Researcher: The target is an HTH gntR-type domain-containing protein from Bacillaceae: MEKDNLNRDQLYLYEEIMTGLMHYIKSNGLKEGDRIPTEKELGDLFKASRISIRRAIKELVDEGTLTIVRGKGTFVSAPRKEIHLLDLQGFTEGLTTENDTITKDIISIQKIKSNPDLDKIFNSRYKEYIELVRKVYRNDQALSVDYAYLPVDLYPGIEEKITPESSTFAIIHDEYAVKFKRVRKNLEFVYPDEELQTHLKVNNFNLLVLVDKVIYGEQDLPVHYSKYYLIAERVQLRLEHIINPE

The starting nanobody, numbered sequentially along its chain, is: EVQLVESGGGVVQPGGSLRLSCAASGFPFSLTGMYWYRQAAGIERELIASISATGGTDYVDSVKGRFTISRDNSENTMYLQMNSLRAEDTGLYYCAKPSSGSVRSGGGGPSKNAVWGQGTLVTVSS

Predicted starting complex, target first:
């Protein structure tokens, strides 16, 4: 048995370690944010060199399965949440998948008077809005904070119908005579202010994606405005457009 | 009119406890998220805790585990239970309605708050 002729076996050893570590994570019920054993402990567990353990960890980090935090260790990551930019559904309705638990908390529902920014967005048509502020969780971790602006004249009494479980778009569709015809989304990359840092449990250097969305109804009139702030490290932005015309 | 009145401040020794109250009127309190801020001498006002309309809570790291925010919607009152107080907790404590971040184009500094209380002074004696 010629050790030098088994270099191929050494190259595949880190793949075995990757598989074993994935089973370890699953078998021990480790979830997002849980720390995995140290390189030394993993070397002992898998009877493998530190070089092979490091390689396996690096590959799992590159795949997004693990995250290294300097001075603190290596942790199980959540996969990035896919955000489908061309979906016409409400933001939170588009998040629900069979692999994720999406929950919401209503930070506040307030009636507010218009201001110069809302006047610009709504062409100065409305005097008062319901401001709906929600925090969205994916698998018990903060994902976003959402702000929605609903003209009182278009949606009288909607604040009494909103619950954490409800879909605002479903309420509008089922109970109001406002039809959505066109959506404009602008994306920016921003750093969080103090409130967003507290709500999202991030610091002022963590990047956010800001999605600014205006919905237009009949006669191209603005009928809904929302902003949502996504933790950039936890999302993947996706566009899919069919190229082959009929 | 929207009114917010803080109370419960006082002088306490390090390691002691205080409970602050914020009595609210003039708006639908049960639908409104609320905040506690504090301001030490020579420092800008800082957000320390929040409670959502549905009872979700958030804390900054410096108070997490020591302070507990709560609300009683039947009494239109928010509370801050402060335990294991330290000298650096000395300051003026304010309750506030949440700032509007809806129209900011970026994640810049906090929007103006609609209403602040007058504040209640907490002094942790050395």
């Amino acid at each position: 048995m010629e050790k030098d002729n088994l270099n191929r076996d050494q190259l595949y050893l880190y793949e075995e370690i990757m598989t074993g570590l994935m089973h370890y994570i699953k078998s021990n019920g480790l979830k997002e944010g849980d720390r995995i054993p140290t390189e030394k402990e993993l070397g002992d567990l898998f009877k493998a060199s530190r070089i092979s353990i490091r390689r396996a960890i690096k590959e799992l980090v590159d795949e997004g399965t693990l995250t290294i935090v300097r001075g603190k260790g290596t942790f199980v990551s959540a996969p990035r949440k896919e955000i489908h930019l061309l979906d016409l559904q409400g933001f939170t309705e588009g998040l629900t998948t069979e692999n994720d638990t999406i929950t919401k908390d209503i930070i506040s529902i307030q009636k507010i008077k218009s201001n110069p920014d809302l006047d610009k967005i709504f062409n100065s048509r409305y005097k008062e809005y319901i401001e709906l502020v929600r925090k969205v969780y994916r698998n018990d971790q903060a994902l976003s904070v959402d702000y929605a602006y609903l003209p009182v004249d278009l949606y009288p009494g909607i604040e009494e119908k909103i619950t954490p479980e409800s879909s605002t778009f479903a309420i509008i569709h089922d109970e109001y005579a406002v039809k959505f015809k066109r959506v404009r989304k602008n994306l920016e990359f921003v750093y969080p202010d103090e409130e967003l840092q507290t709500h999202l449990k991030v610091n002022n250097f963590n990047l956010l994606v800001l999605v600014d969305k205006v919905i237009y109804g009949e006669q191209d009139l603005p009928v809904h405005y929302s902003k949502y702030y996504l933790i950039a490290e936890r999302v993947q932005l996706r566009l899919e457009h069919i190229i082959n015309p009929e | 009119e929207v009114q917010l009145v803080e109370s419960g401040g006082g002088v306490v020794q390090p390691g002691g406890s205080l409970r602050l109250s914020c009595a609210a009127s003039g708006f639908p309190f049960s639908l409104t998220g609320m905040y506690w801020y504090r301001q030490a001498a020579g420092i800008e006002r800082e957000l320390i805790a929040s409670i959502s309309a549905t009872g979700g809570t958030d804390y900054v790291d410096s108070v997490k585990g020591r302070f507990t925010i709560s609300r009683d919607n039947s009494e239109n009152t928010m509370y801050l239970q402060m335990n294991s107080l330290r000298a650096e907790d000395t300051g003026l404590y304010y309750c506030a309605k949440p700032s509007s971040g809806s129209v900011r184009s970026g994640g810049g500094g906090p929007s103006k708050n609609a209403v602040w209380g007058q504040g209640t002074l907490v002094t942790v004696s050395s």

Modeller: All structures and binding effects here are computed predictions rather than measurements.

Researcher: What does G101D do? This CDR3 glycine has no lasting target contact.

Modeller: It comes out far ahead in the prediction and becomes the parent. Asp101 only grazes target Asn115, so the benefit is probably indirect, perhaps from restricting a flexible loop. Binder Arg104 gains a salt bridge to target Glu131 and a backbone hydrogen bond to target Tyr149, although binder Asp58 loses its bridge to target Lys201.

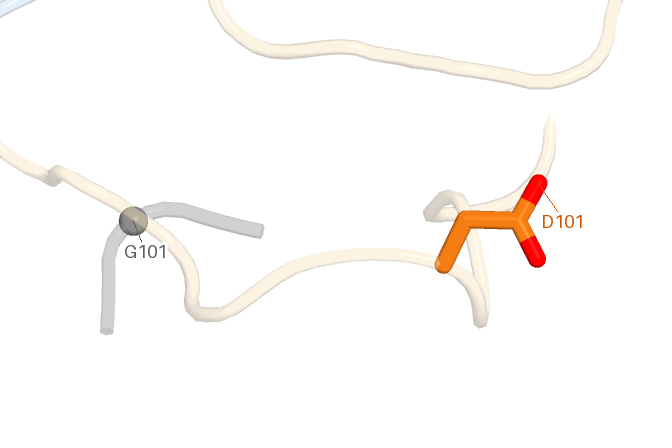
G101D, with the old binder overlaid on the new pose, is shown old in gray and new in orange, with no target residues (blue elsewhere) near enough to draw. Here and below, any dashes link polar atoms that lie close in one sampled model; a bond that most other predictions lack is treated as absent in the text.

Researcher: And S99L+S100K+R104Y+G106L? Ser99, Ser100 and Gly106 contact target Gln110, Ile112 and Asp193, while Arg104 pairs with target Glu131 and Glu195.

Modeller: This is expected to reduce affinity sharply, and the mutant cannot be placed reliably. Removing a positive charge from that acidic patch is one plausible cause.

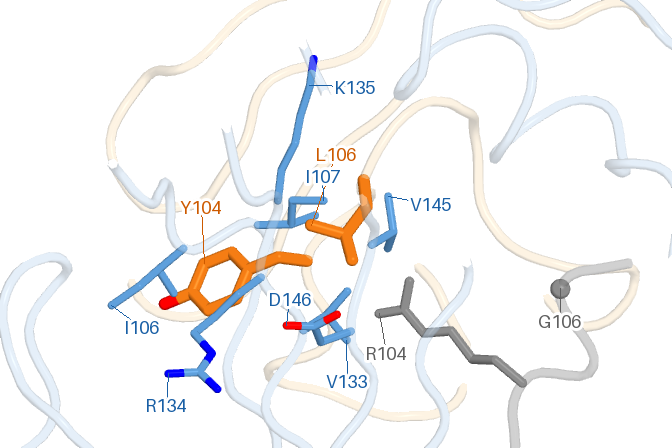
R104Y and G106L are overlaid on the parent's pose, with target Ile107, Val133 and Lys135.

Researcher: What about S52I+V103L? In CDR2, Ser52 hydrogen-bonds to target Asp105; in CDR3, Val103 rests against target Asp117, Leu118 and Tyr149.

Modeller: The pair falls far behind in the prediction, with no trustworthy pose. Either larger side chain might fit poorly, but their effects cannot be separated.

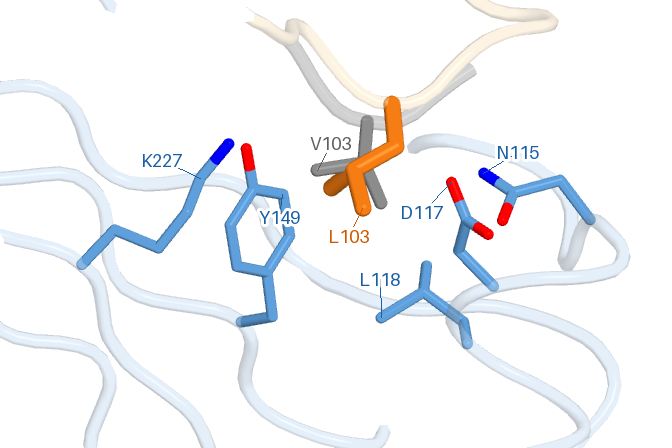
V103L is shown with target Asp117, Leu118 and Tyr149.

Researcher: How does T32R+A53I+S100G+D101P fare? Ala53 bonds backbone to backbone with target Ile106 and Ile107, Ser100 meets target Ile112, and the others make only light contact.

Modeller: A large loss of affinity is expected. The binding geometry is uncertain, though adjacent glycine and proline could reshape CDR3.

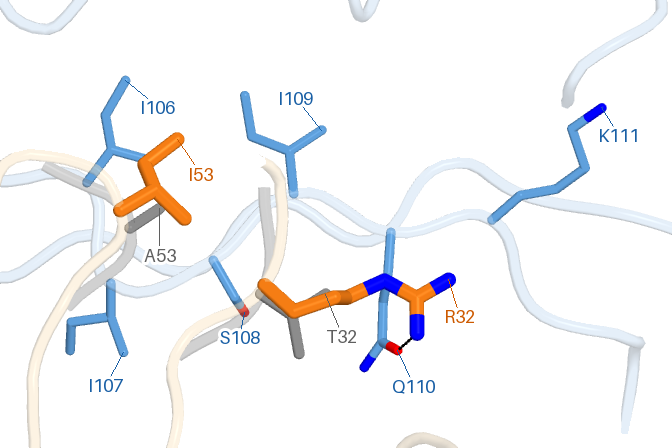
A53I and T32R appear beside the target strand from Ile106 to Lys111.

Researcher: Take S52R+A53I+Y59D+R104L. Ser52 and Ala53 hold that strand, Tyr59 brushes target Thr198, and Arg104 bridges the target glutamates.

Modeller: It comes out far behind in the prediction, and the pose shifts. Arg52 pairs with target Asp105, Asp59 with target Lys201, and Ile53 keeps the backbone bonds. Leu104 lies against target Asp117, Leu118 and Tyr225. The new salt bridges may not compensate for those the arginine supplies in the parent.

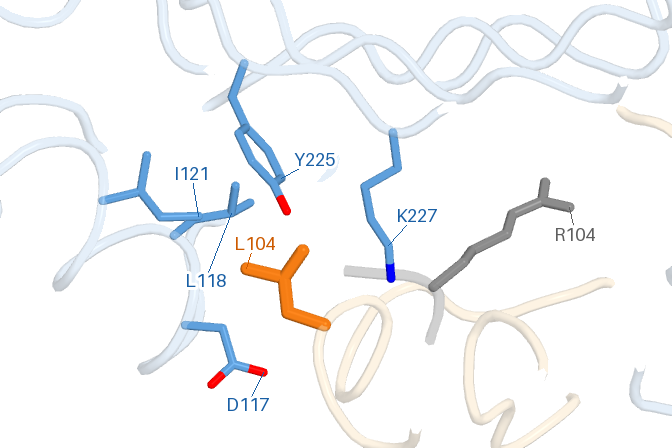
R104L, with the old binder overlaid on the new pose, is shown near target Asp117, Leu118 and Tyr225.

Researcher: What of P110L? This CDR3 proline makes no consistent contact.

Modeller: Predicted affinity is essentially unchanged, so the parent stays. Leu110 just reaches target Glu195, and elsewhere a salt bridge is gained while a backbone bond is lost.

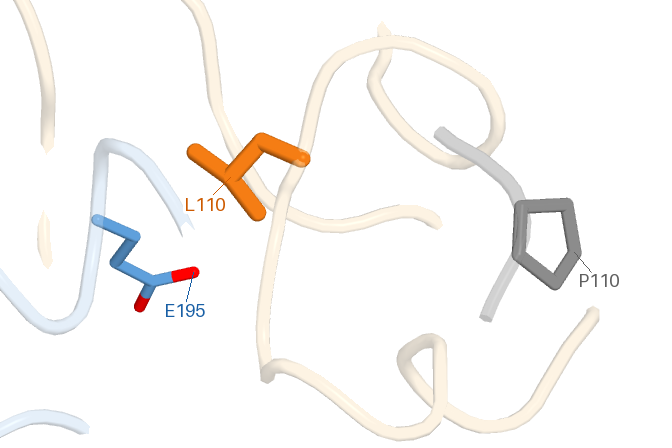
P110L, with the old binder overlaid on the new pose, appears beside target Glu195.

Researcher: And L31Y+S52T+P98R+R104Y? Leu31 in CDR1 holds target Ile109, Ser52 bonds to target Asp105, Pro98 grazes target Gln110, and Arg104 occupies the acidic patch.

Modeller: This mutant is expected to reduce affinity. Tyr31 and Thr52 preserve the old contacts, and Arg98 takes over the bridges to target Glu131 and Glu195. However, Tyr104 merely skims target Lys227 and lacks the arginine's backbone bonds, suggesting that position 104 contributes more than charge.

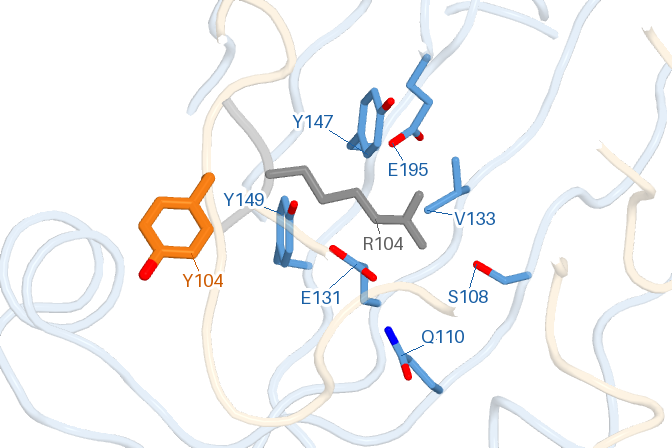
R104Y is shown with target Glu131, Tyr147, Tyr149 and Glu195.

Researcher: What happens with D58A+S100Y? Asp58 in CDR2 pairs with target Lys135 and hydrogen-bonds to target His199; Ser100 sits against target Ile112.

Modeller: The prediction puts it far behind, without a dependable pose. Alanine cannot make those polar interactions, although the bulky tyrosine could also be responsible.

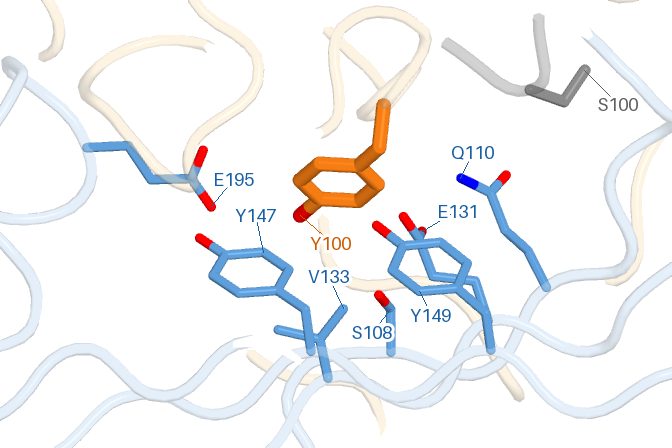
S100Y is overlaid on the parent's pose, with target Gln110, Glu131 and Tyr147.

Researcher: How about V103I+P110L? Val103 lies against target Asp117, Leu118 and Tyr149, while Pro110 has no regular partner.

Modeller: Together they are expected to enhance affinity, and both carry forward. Ile103 keeps the same neighbours, and Leu110 settles against target Glu195. Since P110L alone is neutral, the gain probably comes from isoleucine's extra carbon filling space, or from the combination.

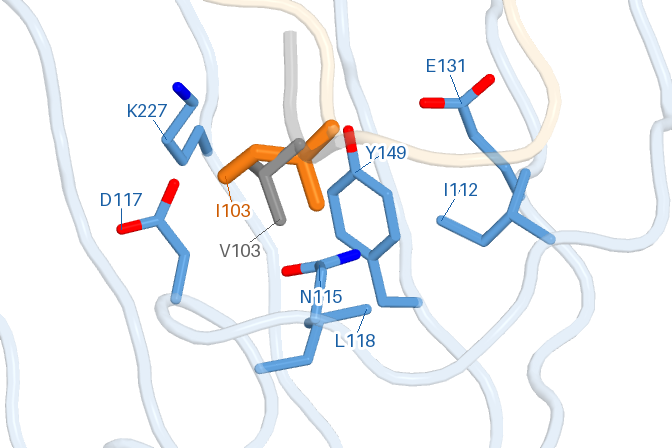
V103I appears among target Asp117, Leu118 and Tyr149.

Researcher: Consider T54Y+D58G+R104Y+S105D. Thr54 hydrogen-bonds to target Asp105, Asp58 and Arg104 make salt bridges, and Ser105 lightly contacts target Asp193.

Modeller: Expected affinity drops steeply, and no reliable pose emerges. Removing both charged anchors while adding an acid near target Asp193 plausibly spoils the charge match.

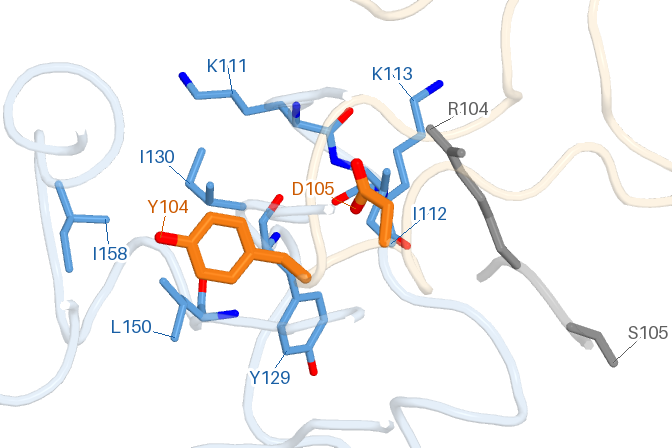
R104Y and S105D are overlaid on the parent's pose, with target Lys111, Ile112 and Tyr129.

Researcher: And T54P alone, replacing the CDR2 threonine that bonds to target Asp105?

Modeller: It lands far behind in the prediction, its placement uncertain. Proline lacks both the hydroxyl and the backbone NH, and may distort the turn beside the target strand.

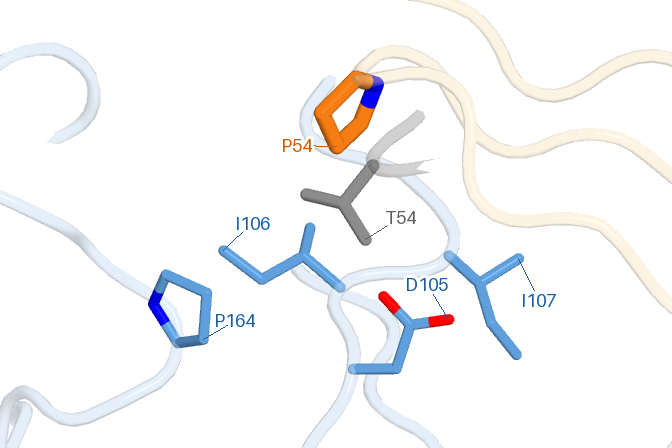
T54P is shown with target Asp105, Ile106 and Ile107.

Researcher: What does S52F+Y59I+P98R+G109L give? Ser52 bonds to target Asp105 and Gly109 to target Asp193; Tyr59 and Pro98 make only glancing contacts.

Modeller: It comes out ahead in the prediction and becomes the parent. Phe52 covers target Asp105, Ile107 and Lys135, while Ile59 brushes target Lys201. Leu109 makes a backbone bond to target Glu194 and leans on target Glu195. Arg98 bridges target Glu131 and Glu195, and binder Arg104 trades target Glu131 for Asp193. Two arginines probably suit this acidic patch, but no edit can be credited individually.

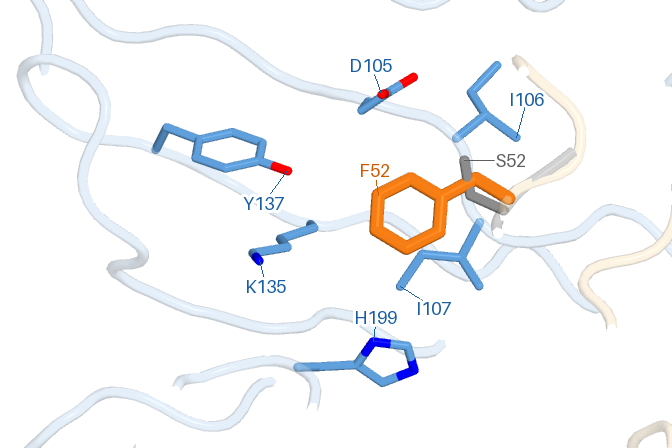
S52F appears with target Asp105, Ile107 and Lys135.

Researcher: What about F52Y+R104L? Phe52 has those contacts, and Arg104 adds target Tyr147, Leu196 and Tyr229 to its acidic partners.

Modeller: These edits are expected to reduce affinity. Tyr52 retains the ring's contacts and adds a hydrogen bond to target Lys135, whereas Leu104 scarcely reaches target Lys227. Losing the arginine is the likelier cause.

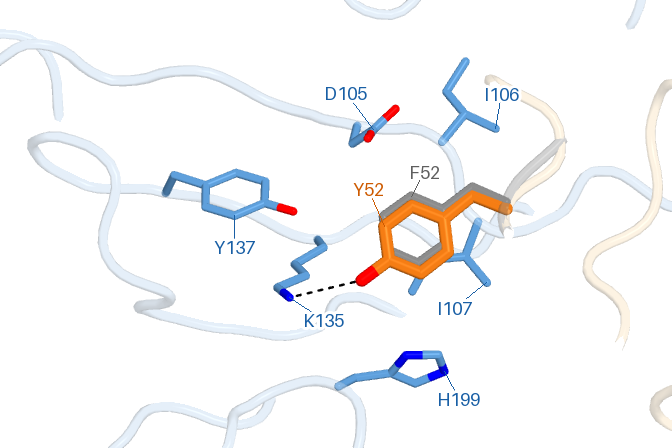
F52Y is shown with target Ile107, Lys135 and His199.

Researcher: And G33L+S50R? Gly33 in CDR1 makes backbone bonds to target Ile107 and Ser108; Ser50 in CDR2 grazes target His199.

Modeller: That mutant trails far behind in the prediction and has no credible pose. Either large side chain could crowd the interface.

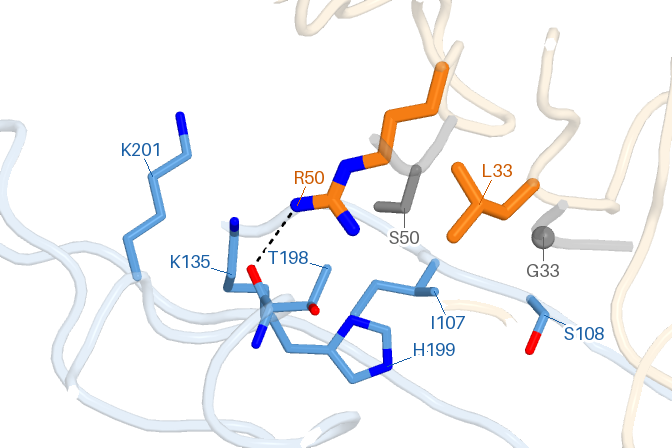
G33L and S50R appear with target Ile107, Ser108 and His199.

Researcher: How does G33S fare, at the same strand-bonding glycine?

Modeller: It is expected to reduce affinity greatly, again leaving the pose unresolved. Serine is small, so this position probably has no room for a side chain or needs glycine's backbone angles.

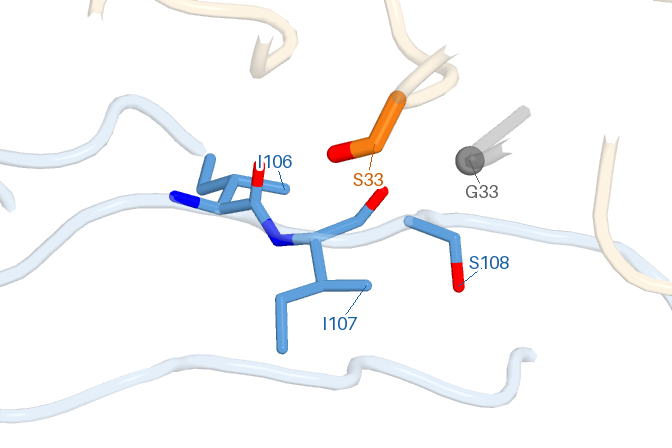
G33S is shown beside target Ile106, Ile107 and Ser108.

Researcher: What of I59Y+D101G, restoring two starting residues? Ile59 skims target Lys201, and Asp101 skims target Lys113 and Asn115.

Modeller: It comes out behind in the prediction. Tyr59 and Gly101 gain backbone bonds to target Lys201 and Asn115, but binder Arg104 loses its packing against target Tyr147 and Tyr229 and its backbone bond to target Tyr149. Alongside G101D, this suggests that Asp101 organizes CDR3, though I59Y may contribute.

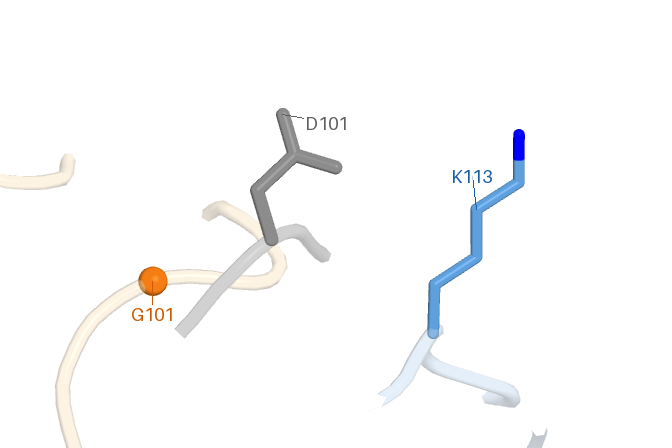
D101G is shown near target Lys113.

Researcher: Which design ranks highest overall?

Modeller: The one carrying S52F+Y59I+P98R+G101D+V103I+G109L+P110L, far ahead of the start in the prediction: EVQLVESGGGVVQPGGSLRLSCAASGFPFSLTGMYWYRQAAGIERELIASIFATGGTDIVDSVKGRFTISRDNSENTMYLQMNSLRAEDTGLYYCAKRSSDSIRSGGGLLSKNAVWGQGTLVTVSS

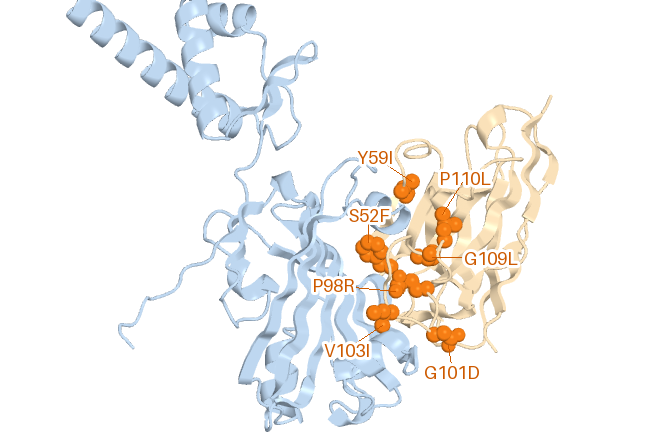
The whole final complex shows the target in pale blue and the binder in pale orange, with side chains that differ from the start as orange spheres.

Researcher: What does this target want from a binder?

Modeller: The predictions favor backbone pairing with the target strand from Ile106 to Ile109, through binder Leu31, Gly33 and Ala53, supported by Thr54's bond to target Asp105. They also favor matched charges: binder Arg98 and Arg104 facing target Glu131, Asp193 and Glu195, and binder Asp58 facing target Lys135 and His199. Aspartate is preferred over glycine at binder position 101, apparently for loop shape. The top design adds hydrophobic contact through its Phe52, Ile103, Leu109 and Leu110, though each enters alongside other edits.

The clearest things to avoid in the binder are a side chain at 33 and proline at 54. Every mutant replacing Arg104 or Asp58 also has lower predicted affinity, always with other edits present, so keeping both is the safer choice.